# Fitting a minibinder to a cyclophilin-like domain

The target surface covered here is built from strands, loops and a little helix, with aromatic and aliphatic side chains lying among charged ones. It belongs to a cyclophilin TM1367-like domain-containing protein from a Thermoprotei archaeon.

Target sequence: MVESFISIAFYHKDEEIARGYLRRSIAPLTITKIIDNMPIQGRIFFLGNIAYVILDKTFPPENSVRELKEGDIFYWPLGKGFGIALKTHIFRYKVNLLGKITEGLERIAQLKKGSLITIVKTERLSENS

The starting design is a helical minibinder of 69 residues: DEAERMIRKLIRKIKKLIRKLRKTKDPDKRSLLKAEIKHAVIMIYFILMGDEDDEEVLAEIAEFFEDDQ

Folding the sequences together gives this model.
Amino acid sequence: MVESFISIAFYHKDEEIARGYLRRSIAPLTITKIIDNMPIQGRIFFLGNIAYVILDKTFPPENSVRELKEGDIFYWPLGKGFGIALKTHIFRYKVNLLGKITEGLERIAQLKKGSLITIVKTERLSENS
Amino acid sequence: DEAERMIRKLIRKIKKLIRKLRKTKDPDKRSLLKAEIKHAVIMIYFILMGDEDDEEVLAEIAEFFEDDQ
């Protein structure tokens, strides 16, 4: 069964700093390939009102837009970036929307440029031993 | 013009980073240097392909140059 929403988490120095989800219906081809390459590890950089991690793979535009809302997760084809919108704004380039940050956006925004982060697919588990 | 001067500064920074990368053996430091080079290249593309009035991007570029030293 193909999940419509995929939960993801962001780690820095082995500490979970943020959570979000990807919604497959928005960009099914891009999201499928991104999930297949998780865990994604890379260094975060900031440019204007976005944060991004450079991926080593390129994906074509898919249902791309310029309007970003605070917390949006997107793929930025020009920068080859897994991106996060830090504020609501119109981005200069079209991006593939992927999902949304649900927790920890401010912790992402406070990272030092070049910080190593790991992005993983996670399960929604309410009970852990 | 101002954009051209900033691009020349970014190119010089990239050359310095490449030279530093050639002399660096530590995998973690190499990973950071590679990422910094990629980010600098992206900033050049942002200047070349973007609006001339994007002051936030220009400020990010200026901050990056301050980190050079």

All structures here are computed, so read every effect on binding as a prediction rather than a measurement. Each step mutates the best binder so far, called the incumbent.

## Step 1: E60Y

The starting design has no reliable placement on the target, so the partners of its E60, in helix 3, are unknown. Does E60Y make this binder stickier?

No, it is predicted to be about equally sticky. The tyrosine finds no lasting contact, which may be why it adds nothing. The starting design stays.

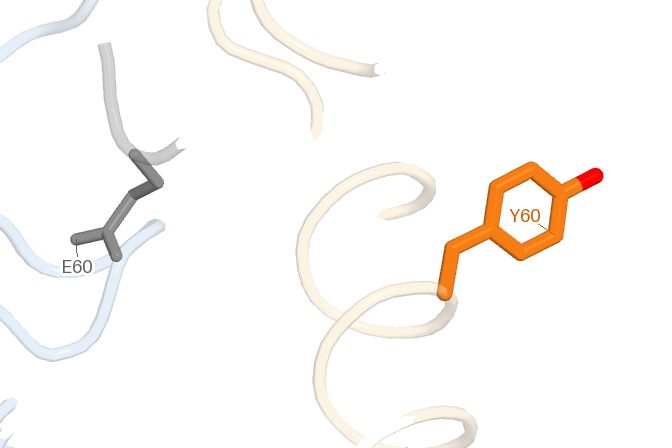
E60Y, with the old binder overlaid on the new pose, the old side chain gray and the new one orange; target residues, blue in close-ups, are too distant to appear. Here and below, any dashes link polar atoms that lie close in one sampled model; only those that persist from model to model count as bonds in the text.

## Step 2: L32I + F46Y + E63I

Binder residues L32 and F46 lie in helix 2 and E63 in helix 3, all without known partners. Is L32I + F46Y + E63I likely to strengthen binding?

No, it is predicted to be roughly neutral and is not kept. I32 rests on target R43, Y46 meets target L47, W76 and L78, and I63 has no steady partner. These contacts do not explain the lack of gain.

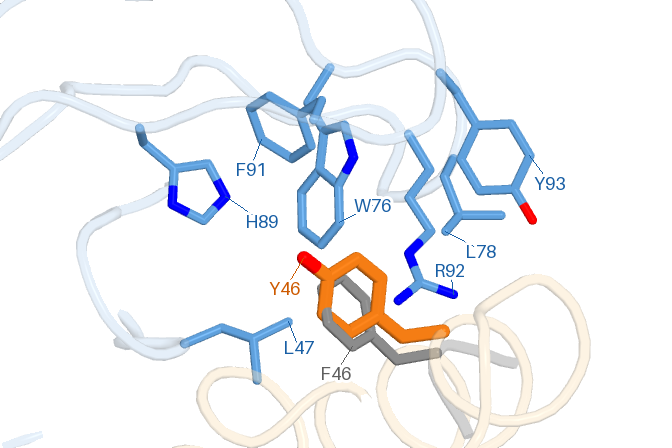
F46Y among target residues including L47, W76 and L78.

## Step 3: I42E

The binder's I42 sits in helix 2, its contacts undefined. Does I42E weaken or strengthen the association?

It is predicted to weaken it and is discarded. The variant also lacks a dependable pose, so a penalty for putting charge at a nonpolar position is only a guess.

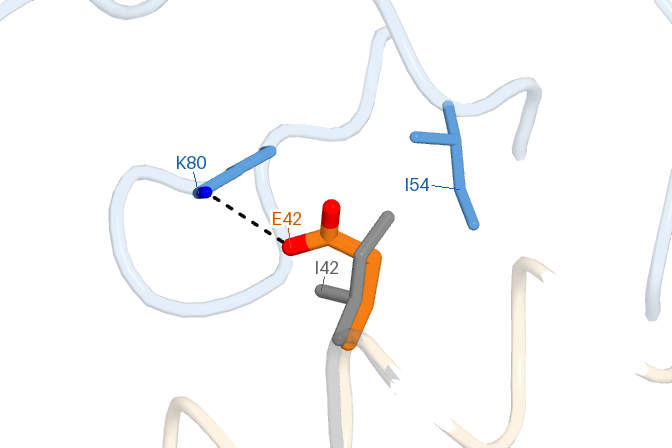
I42E near target I54 and K80, with the old binder overlaid on the new pose.

## Step 4: D28E + A35L + F64I

No contacts can be assigned to the binder's D28 and A35 in helix 2 or F64 in helix 3. What does D28E + A35L + F64I do to binding?

It impairs predicted binding, so the starting design remains. With neither version reliably placed, contacts offer no explanation.

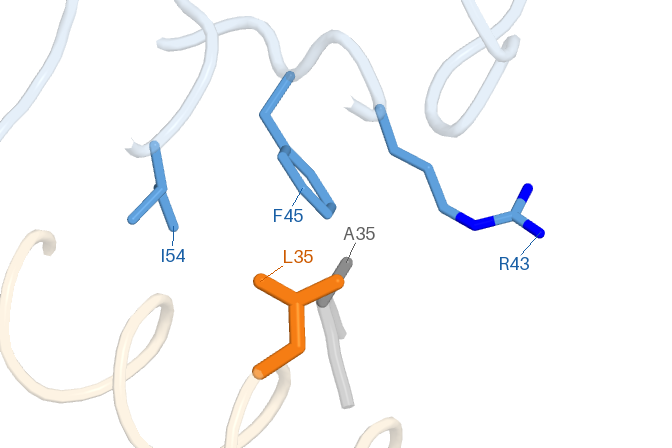
A35L beside target R43, F45 and I54.

## Step 5: M49L

The binder's M49 lies late in helix 2, with no established partner. Does M49L make the binder stickier?

Yes, it is predicted to be stickier and becomes the incumbent. The binder now has a credible pose, with L49 against target L78 and Y93 and a backbone hydrogen bond to target R92. Branched and less flexible than methionine, leucine may settle more readily against those hydrophobic side chains.

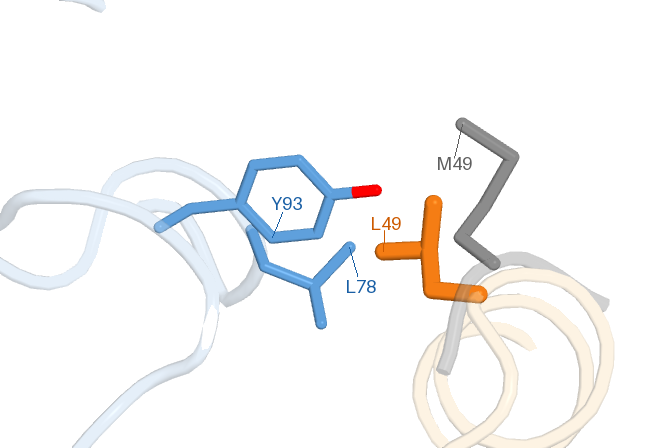
M49L beside target L78 and Y93.

## Step 6: L32Y + E56Y + E63Q

The binder's L32 lies against target R43 and G114. In helix 3, E56 grazes target G48 and N49, and E63 grazes target K113. Is L32Y + E56Y + E63Q likely to strengthen binding?

No, it is expected to weaken it and is dropped. Y32 keeps the same partners, Y56 only brushes target G48, and Q63 has no stable contact. Binder L49 also loses target L78, suggesting that the group disturbs how helix 2 sits.

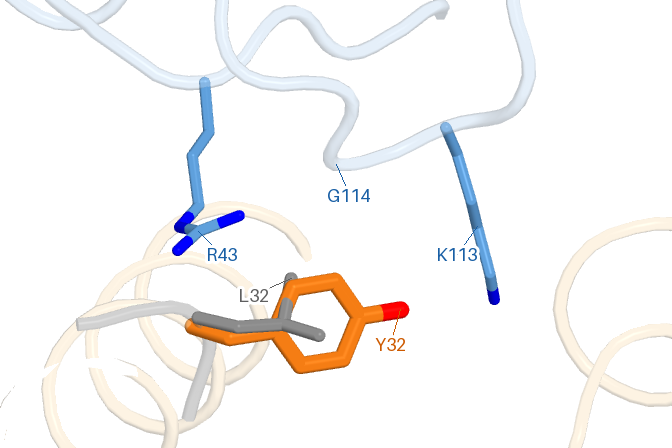
L32Y with target R43, K113 and G114.

## Step 7: E60M + E63Y + F64I

In binder helix 3, E60 leans on target F46 and L47, while E63 and F64 just reach target K113. Does E60M + E63Y + F64I weaken or strengthen the association?

It greatly weakens the modelled association, and the incumbent stays. No trustworthy pose remains to show why, but making this helix less charged is evidently not enough.

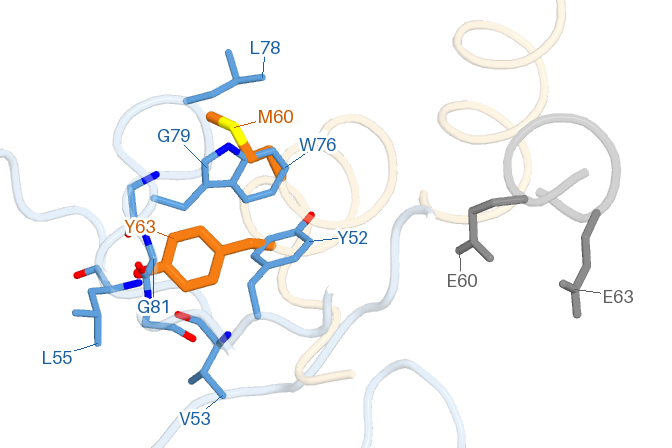
E60M and E63Y, overlaid on the earlier pose, with target residues including Y52, W76 and L78.

## Step 8: L32V + A35M + E56V

The binder's L32 contacts target R43 and G114, A35 nestles against target R43 and F45, and E56 skims target G48 and N49. How does L32V + A35M + E56V affect binding?

It severely impairs predicted binding and is rejected. The placement becomes uncertain. Methionine may be too large for the alanine's space, which would fit the loss with A35L in step 4, although neither mutation is tested alone.

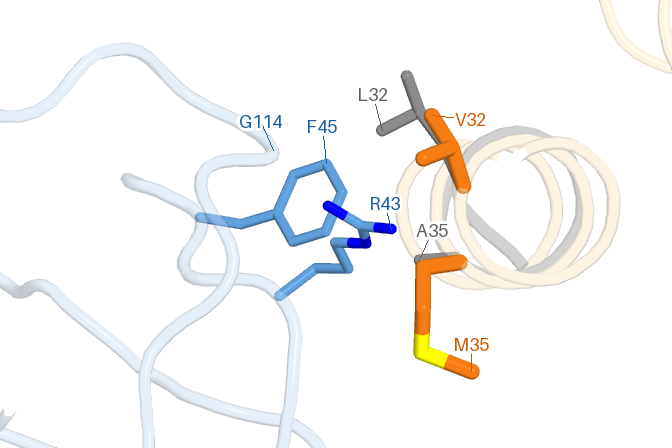
A35M and L32V beside target R43, F45 and G114.

## Step 9: E60D

The binder's E60 rests on target F46 and L47. Does E60D, which shortens it by one carbon, make the binder stickier?

No, it is computed to be about equally sticky, so E60 stays. D60 touches target L47 and hydrogen bonds to the backbone of target G48. That bond may simply offset the lost packing on target F46.

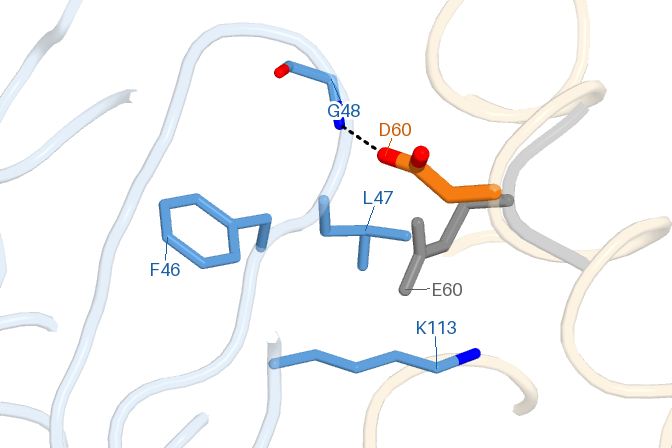
E60D with target F46, L47, G48 and K113.

## Step 10: F46V + E56V + E60N

The binder's own F46 sits against target L47 and W76. Its E56 brushes target G48 and N49, and its E60 contacts target F46 and L47. Is F46V + E56V + E60N likely to strengthen binding?

Yes, a large gain is predicted, and all three mutations carry forward. V46 reaches target L78 as well as L47 and W76. V56 and N60 both meet target L47, N60 hydrogen bonds to the backbone of target F46, and binder D67 gains contact with target K113. Smaller side chains and less negative charge may allow a closer fit around target L47, but the credit belongs to the group.

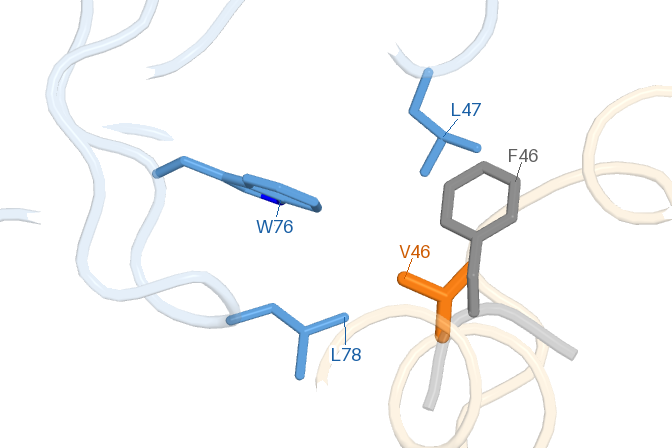
F46V with target L47, W76 and L78.

## Step 11: I42T + D51G + E66A

The binder's I42 contacts target Y52, I54, W76 and G79. Its loop residue D51 grazes target L78, R92 and Y93, while E66 in helix 3 has no regular partner. Does I42T + D51G + E66A weaken or strengthen the association?

It is predicted to weaken it sharply and is not kept. T42 retains only target W76 and G79, G51 skims target R92, and A66 stays unengaged. Binder D28 loses its salt bridge to target R43. Lost contacts or a looser, glycine-containing loop could contribute.

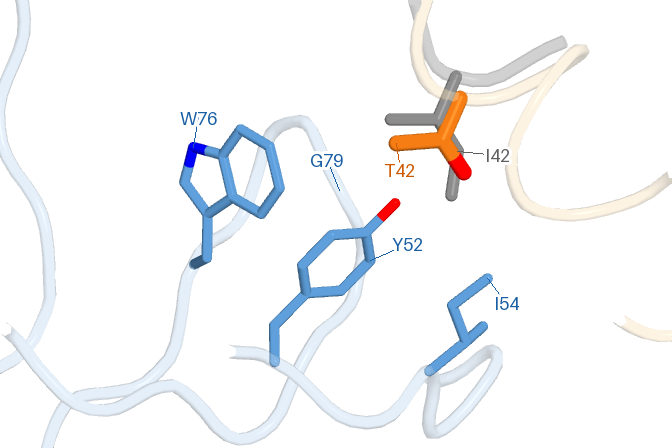
I42T with target Y52, I54, W76 and G79.

## Step 12: I42T + N60D + D68P

The incumbent's I42 still meets target Y52, I54, W76 and G79. Its N60 bonds to the backbone of target F46 and touches target L47, while its loop residue D68 has no steady partner. What does I42T + N60D + D68P do to binding?

It enhances predicted binding and becomes the incumbent. T42 again keeps only target W76 and G79, D60 hydrogen bonds to the backbone of target G48, and P68 makes no lasting contact. Binder V57 gains target L47, while V46 loses target L78 and D67 loses target K113.

This mixed exchange does not clearly explain the gain. Since I42T appears in both a losing and a winning group, its companions seem to matter.

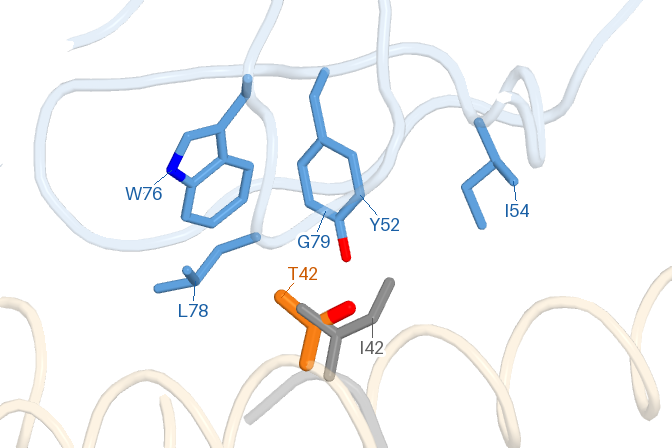
I42T with target Y52, I54, W76, L78 and G79.

## Step 13: D28E + L32D + H39V

Along binder helix 2, D28 makes a backbone hydrogen bond with target R43, and L32 touches target R43 and G114. H39 lies against target F45 and Y52, hydrogen bonding to the latter. Does D28E + L32D + H39V make the binder stickier?

No, it is predicted to be far less sticky and is discarded. No reliable pose survives. Valine cannot reproduce histidine's ring packing or side-chain hydrogen bonding, and aspartate lacks leucine's nonpolar surface, so either could contribute.

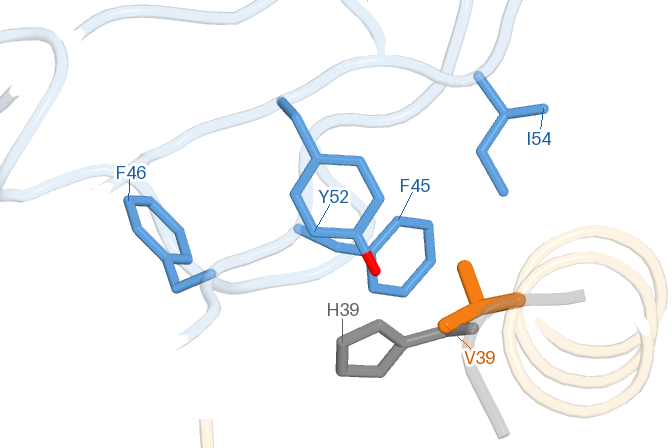
H39V with target F45, F46, Y52 and I54.

## Step 14: E36D + Y45G + D54S

In binder helix 2, E36 rests on target F45 and Y45 on target L78. The binder's loop residue D54 has no consistent contact. Is E36D + Y45G + D54S likely to strengthen binding?

No, much weaker binding is expected, and the incumbent holds. The variant cannot be placed with confidence. Glycine removes an aromatic ring and tends to destabilize helices, making Y45G a plausible but unproven cause.

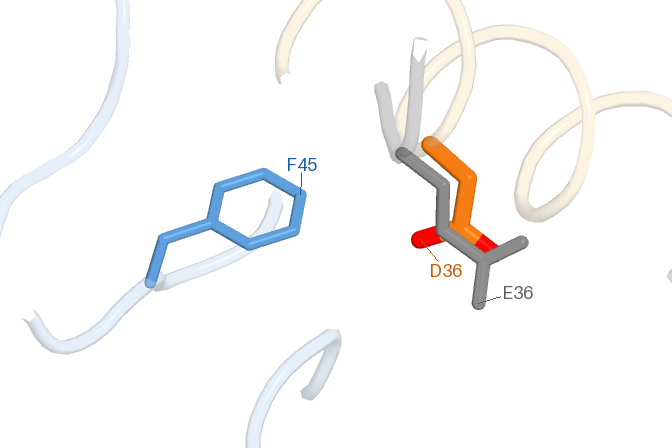
E36D beside target F45.

## Step 15: D28E + V46H + L49E

The binder's D28 has its backbone hydrogen bond with target R43, V46 touches target L47 and W76, and L49 touches target L78 and Y93. Does D28E + V46H + L49E weaken or strengthen the association?

It greatly weakens the computed association and is set aside. The pose becomes undefined, perhaps because polar side chains would have to shed water to face hydrophobic partners that offer little in return.

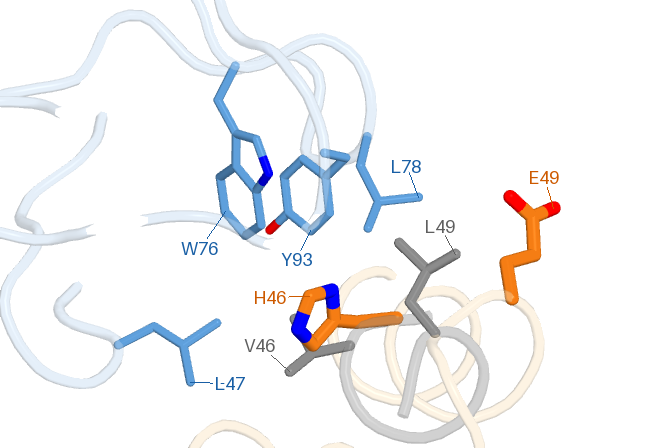
V46H and L49E with target L47, W76, L78 and Y93.

## Step 16: E36F + V56E + V57M

The binder's E36 contacts target F45, and in helix 3, V56 meets target G48 and V57 meets target L47. How does E36F + V56E + V57M affect binding?

It enhances modelled binding, and all three mutations are kept. F36 lies against target F45 and K113, M57 spans target L47 and I50, and the restored E56 merely brushes target G48 and N49.

Elsewhere, binder V46 loses target L47, L49 loses target L78, and G50 loses a backbone hydrogen bond to target R92. Aromatic packing and methionine's longer reach may together outweigh those losses.

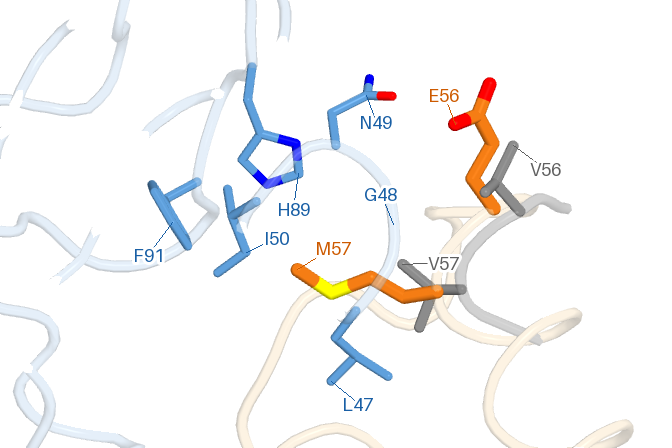
V57M and V56E with target residues including L47, G48, N49 and I50.

## Step 17: M43V

The binder's M43, in helix 2, presses on target L47. Does M43V make the binder stickier?

No, it is predicted to be less sticky, so methionine stays. V43 scarcely reaches target L47, and binder M57 loses target I50. Binder V46, L49 and D67 gain packing on target L47, L78 and K113 respectively, apparently without compensating. This lone mutation suggests that position 43 benefits from a long side chain.

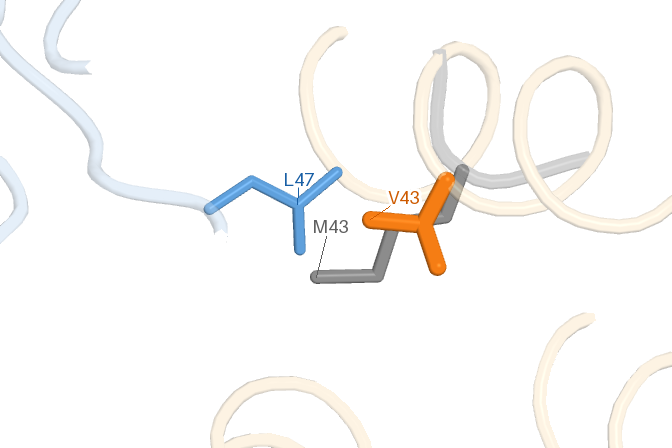
M43V beside target L47.

## Step 18: E63D

The binder's E63, in helix 3, now has no persistent target contact. Is E63D likely to strengthen binding?

No, it is predicted to weaken it and is dropped. D63 has no steady partner either, so local contacts do not explain the result. Binder M57 loses target I50, possibly because aspartate, a poorer helix former, unsettles helix 3.

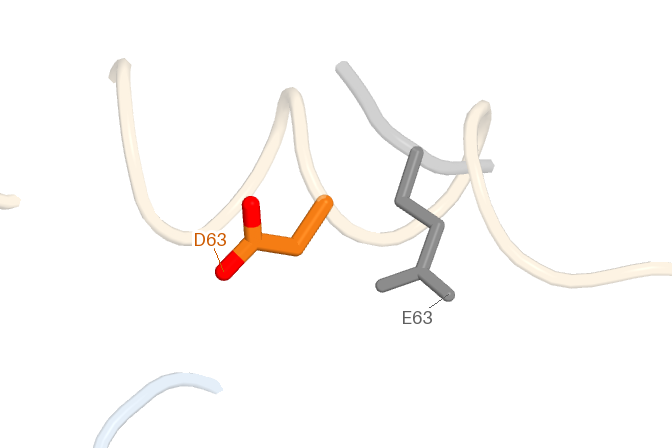
E63D, with no target residue near enough to draw.

## Step 19: F36G + D51S + M57R

The binder's F36 contacts target F45 and K113, D51 grazes target I90 and R92, and M57 contacts target L47 and I50. Does F36G + D51S + M57R weaken or strengthen the association?

It is predicted to weaken it greatly, and the incumbent stays. The pose shifts: G36 hardly reaches target F45, S51 has no stable partner, and R57 lies against target R92 and Y93.

Binder T42 trades target W76 for I54, while M43 gains target W76 and V46 gains target L78. D60 loses its hydrogen bond to target G48, and D67 its salt bridge to target K113. Removing hydrophobic support from both helices plausibly lets the binder slide.

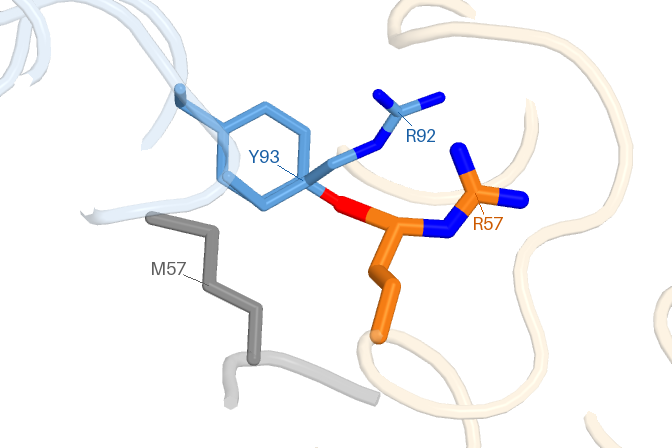
M57R near target R92 and Y93, with the old binder overlaid on the new pose.

## What this target wants from a binder

The best design is the incumbent from step 16, predicted to bind far better than the start and modelled with a confident interface. Its net mutations are E36F + I42T + F46V + M49L + V57M + E60D + D68P.

Final sequence: DEAERMIRKLIRKIKKLIRKLRKTKDPDKRSLLKAFIKHAVTMIYVILLGDEDDEEMLADIAEFFEDPQ

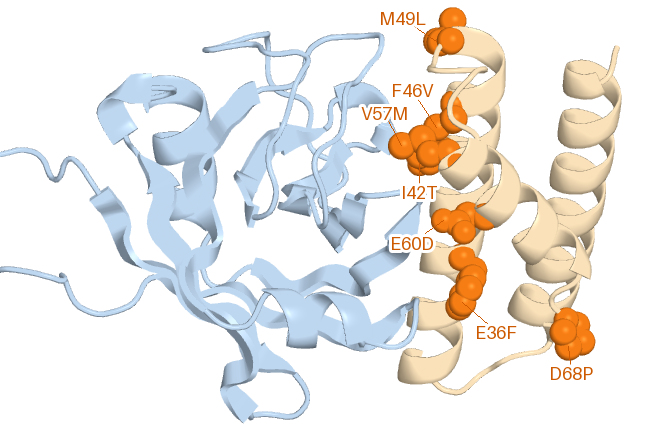
The final complex, with the target pale blue, the binder pale orange and side chains that differ from the start as orange spheres.

The predictions favor an interface carried mainly by binder helix 2. Near its beginning, D28 forms a salt bridge and S31 a hydrogen bond with target R43, while nonpolar L32 and small A35 lie against that arginine. Aromatic F36 and H39 meet target F45, with H39 also hydrogen bonding to target Y52. Binder K38 rests on target I54 and pairs with target D56.

Farther along, modestly sized T42 and V46 suit target W76, aromatic Y45 covers target L78, and L49 makes a backbone hydrogen bond with target Y93. Long, nonpolar M43 and helix 3's M57 share target L47. Acidic D60 and D67 engage the target's G48 backbone and K113 respectively. Single mutations support leucine at 49, methionine at 43 and glutamate at 63, while the other preferences rest on grouped mutations or modelled contacts.

The predictions disfavor shortening binder residue 43 to valine or 63 to aspartate, and placing glutamate at 42. More tentatively, they argue against bulk at 35, glycine at 36 or 45, losing histidine at 39, and charge at the hydrophobic positions 32, 49 and 57.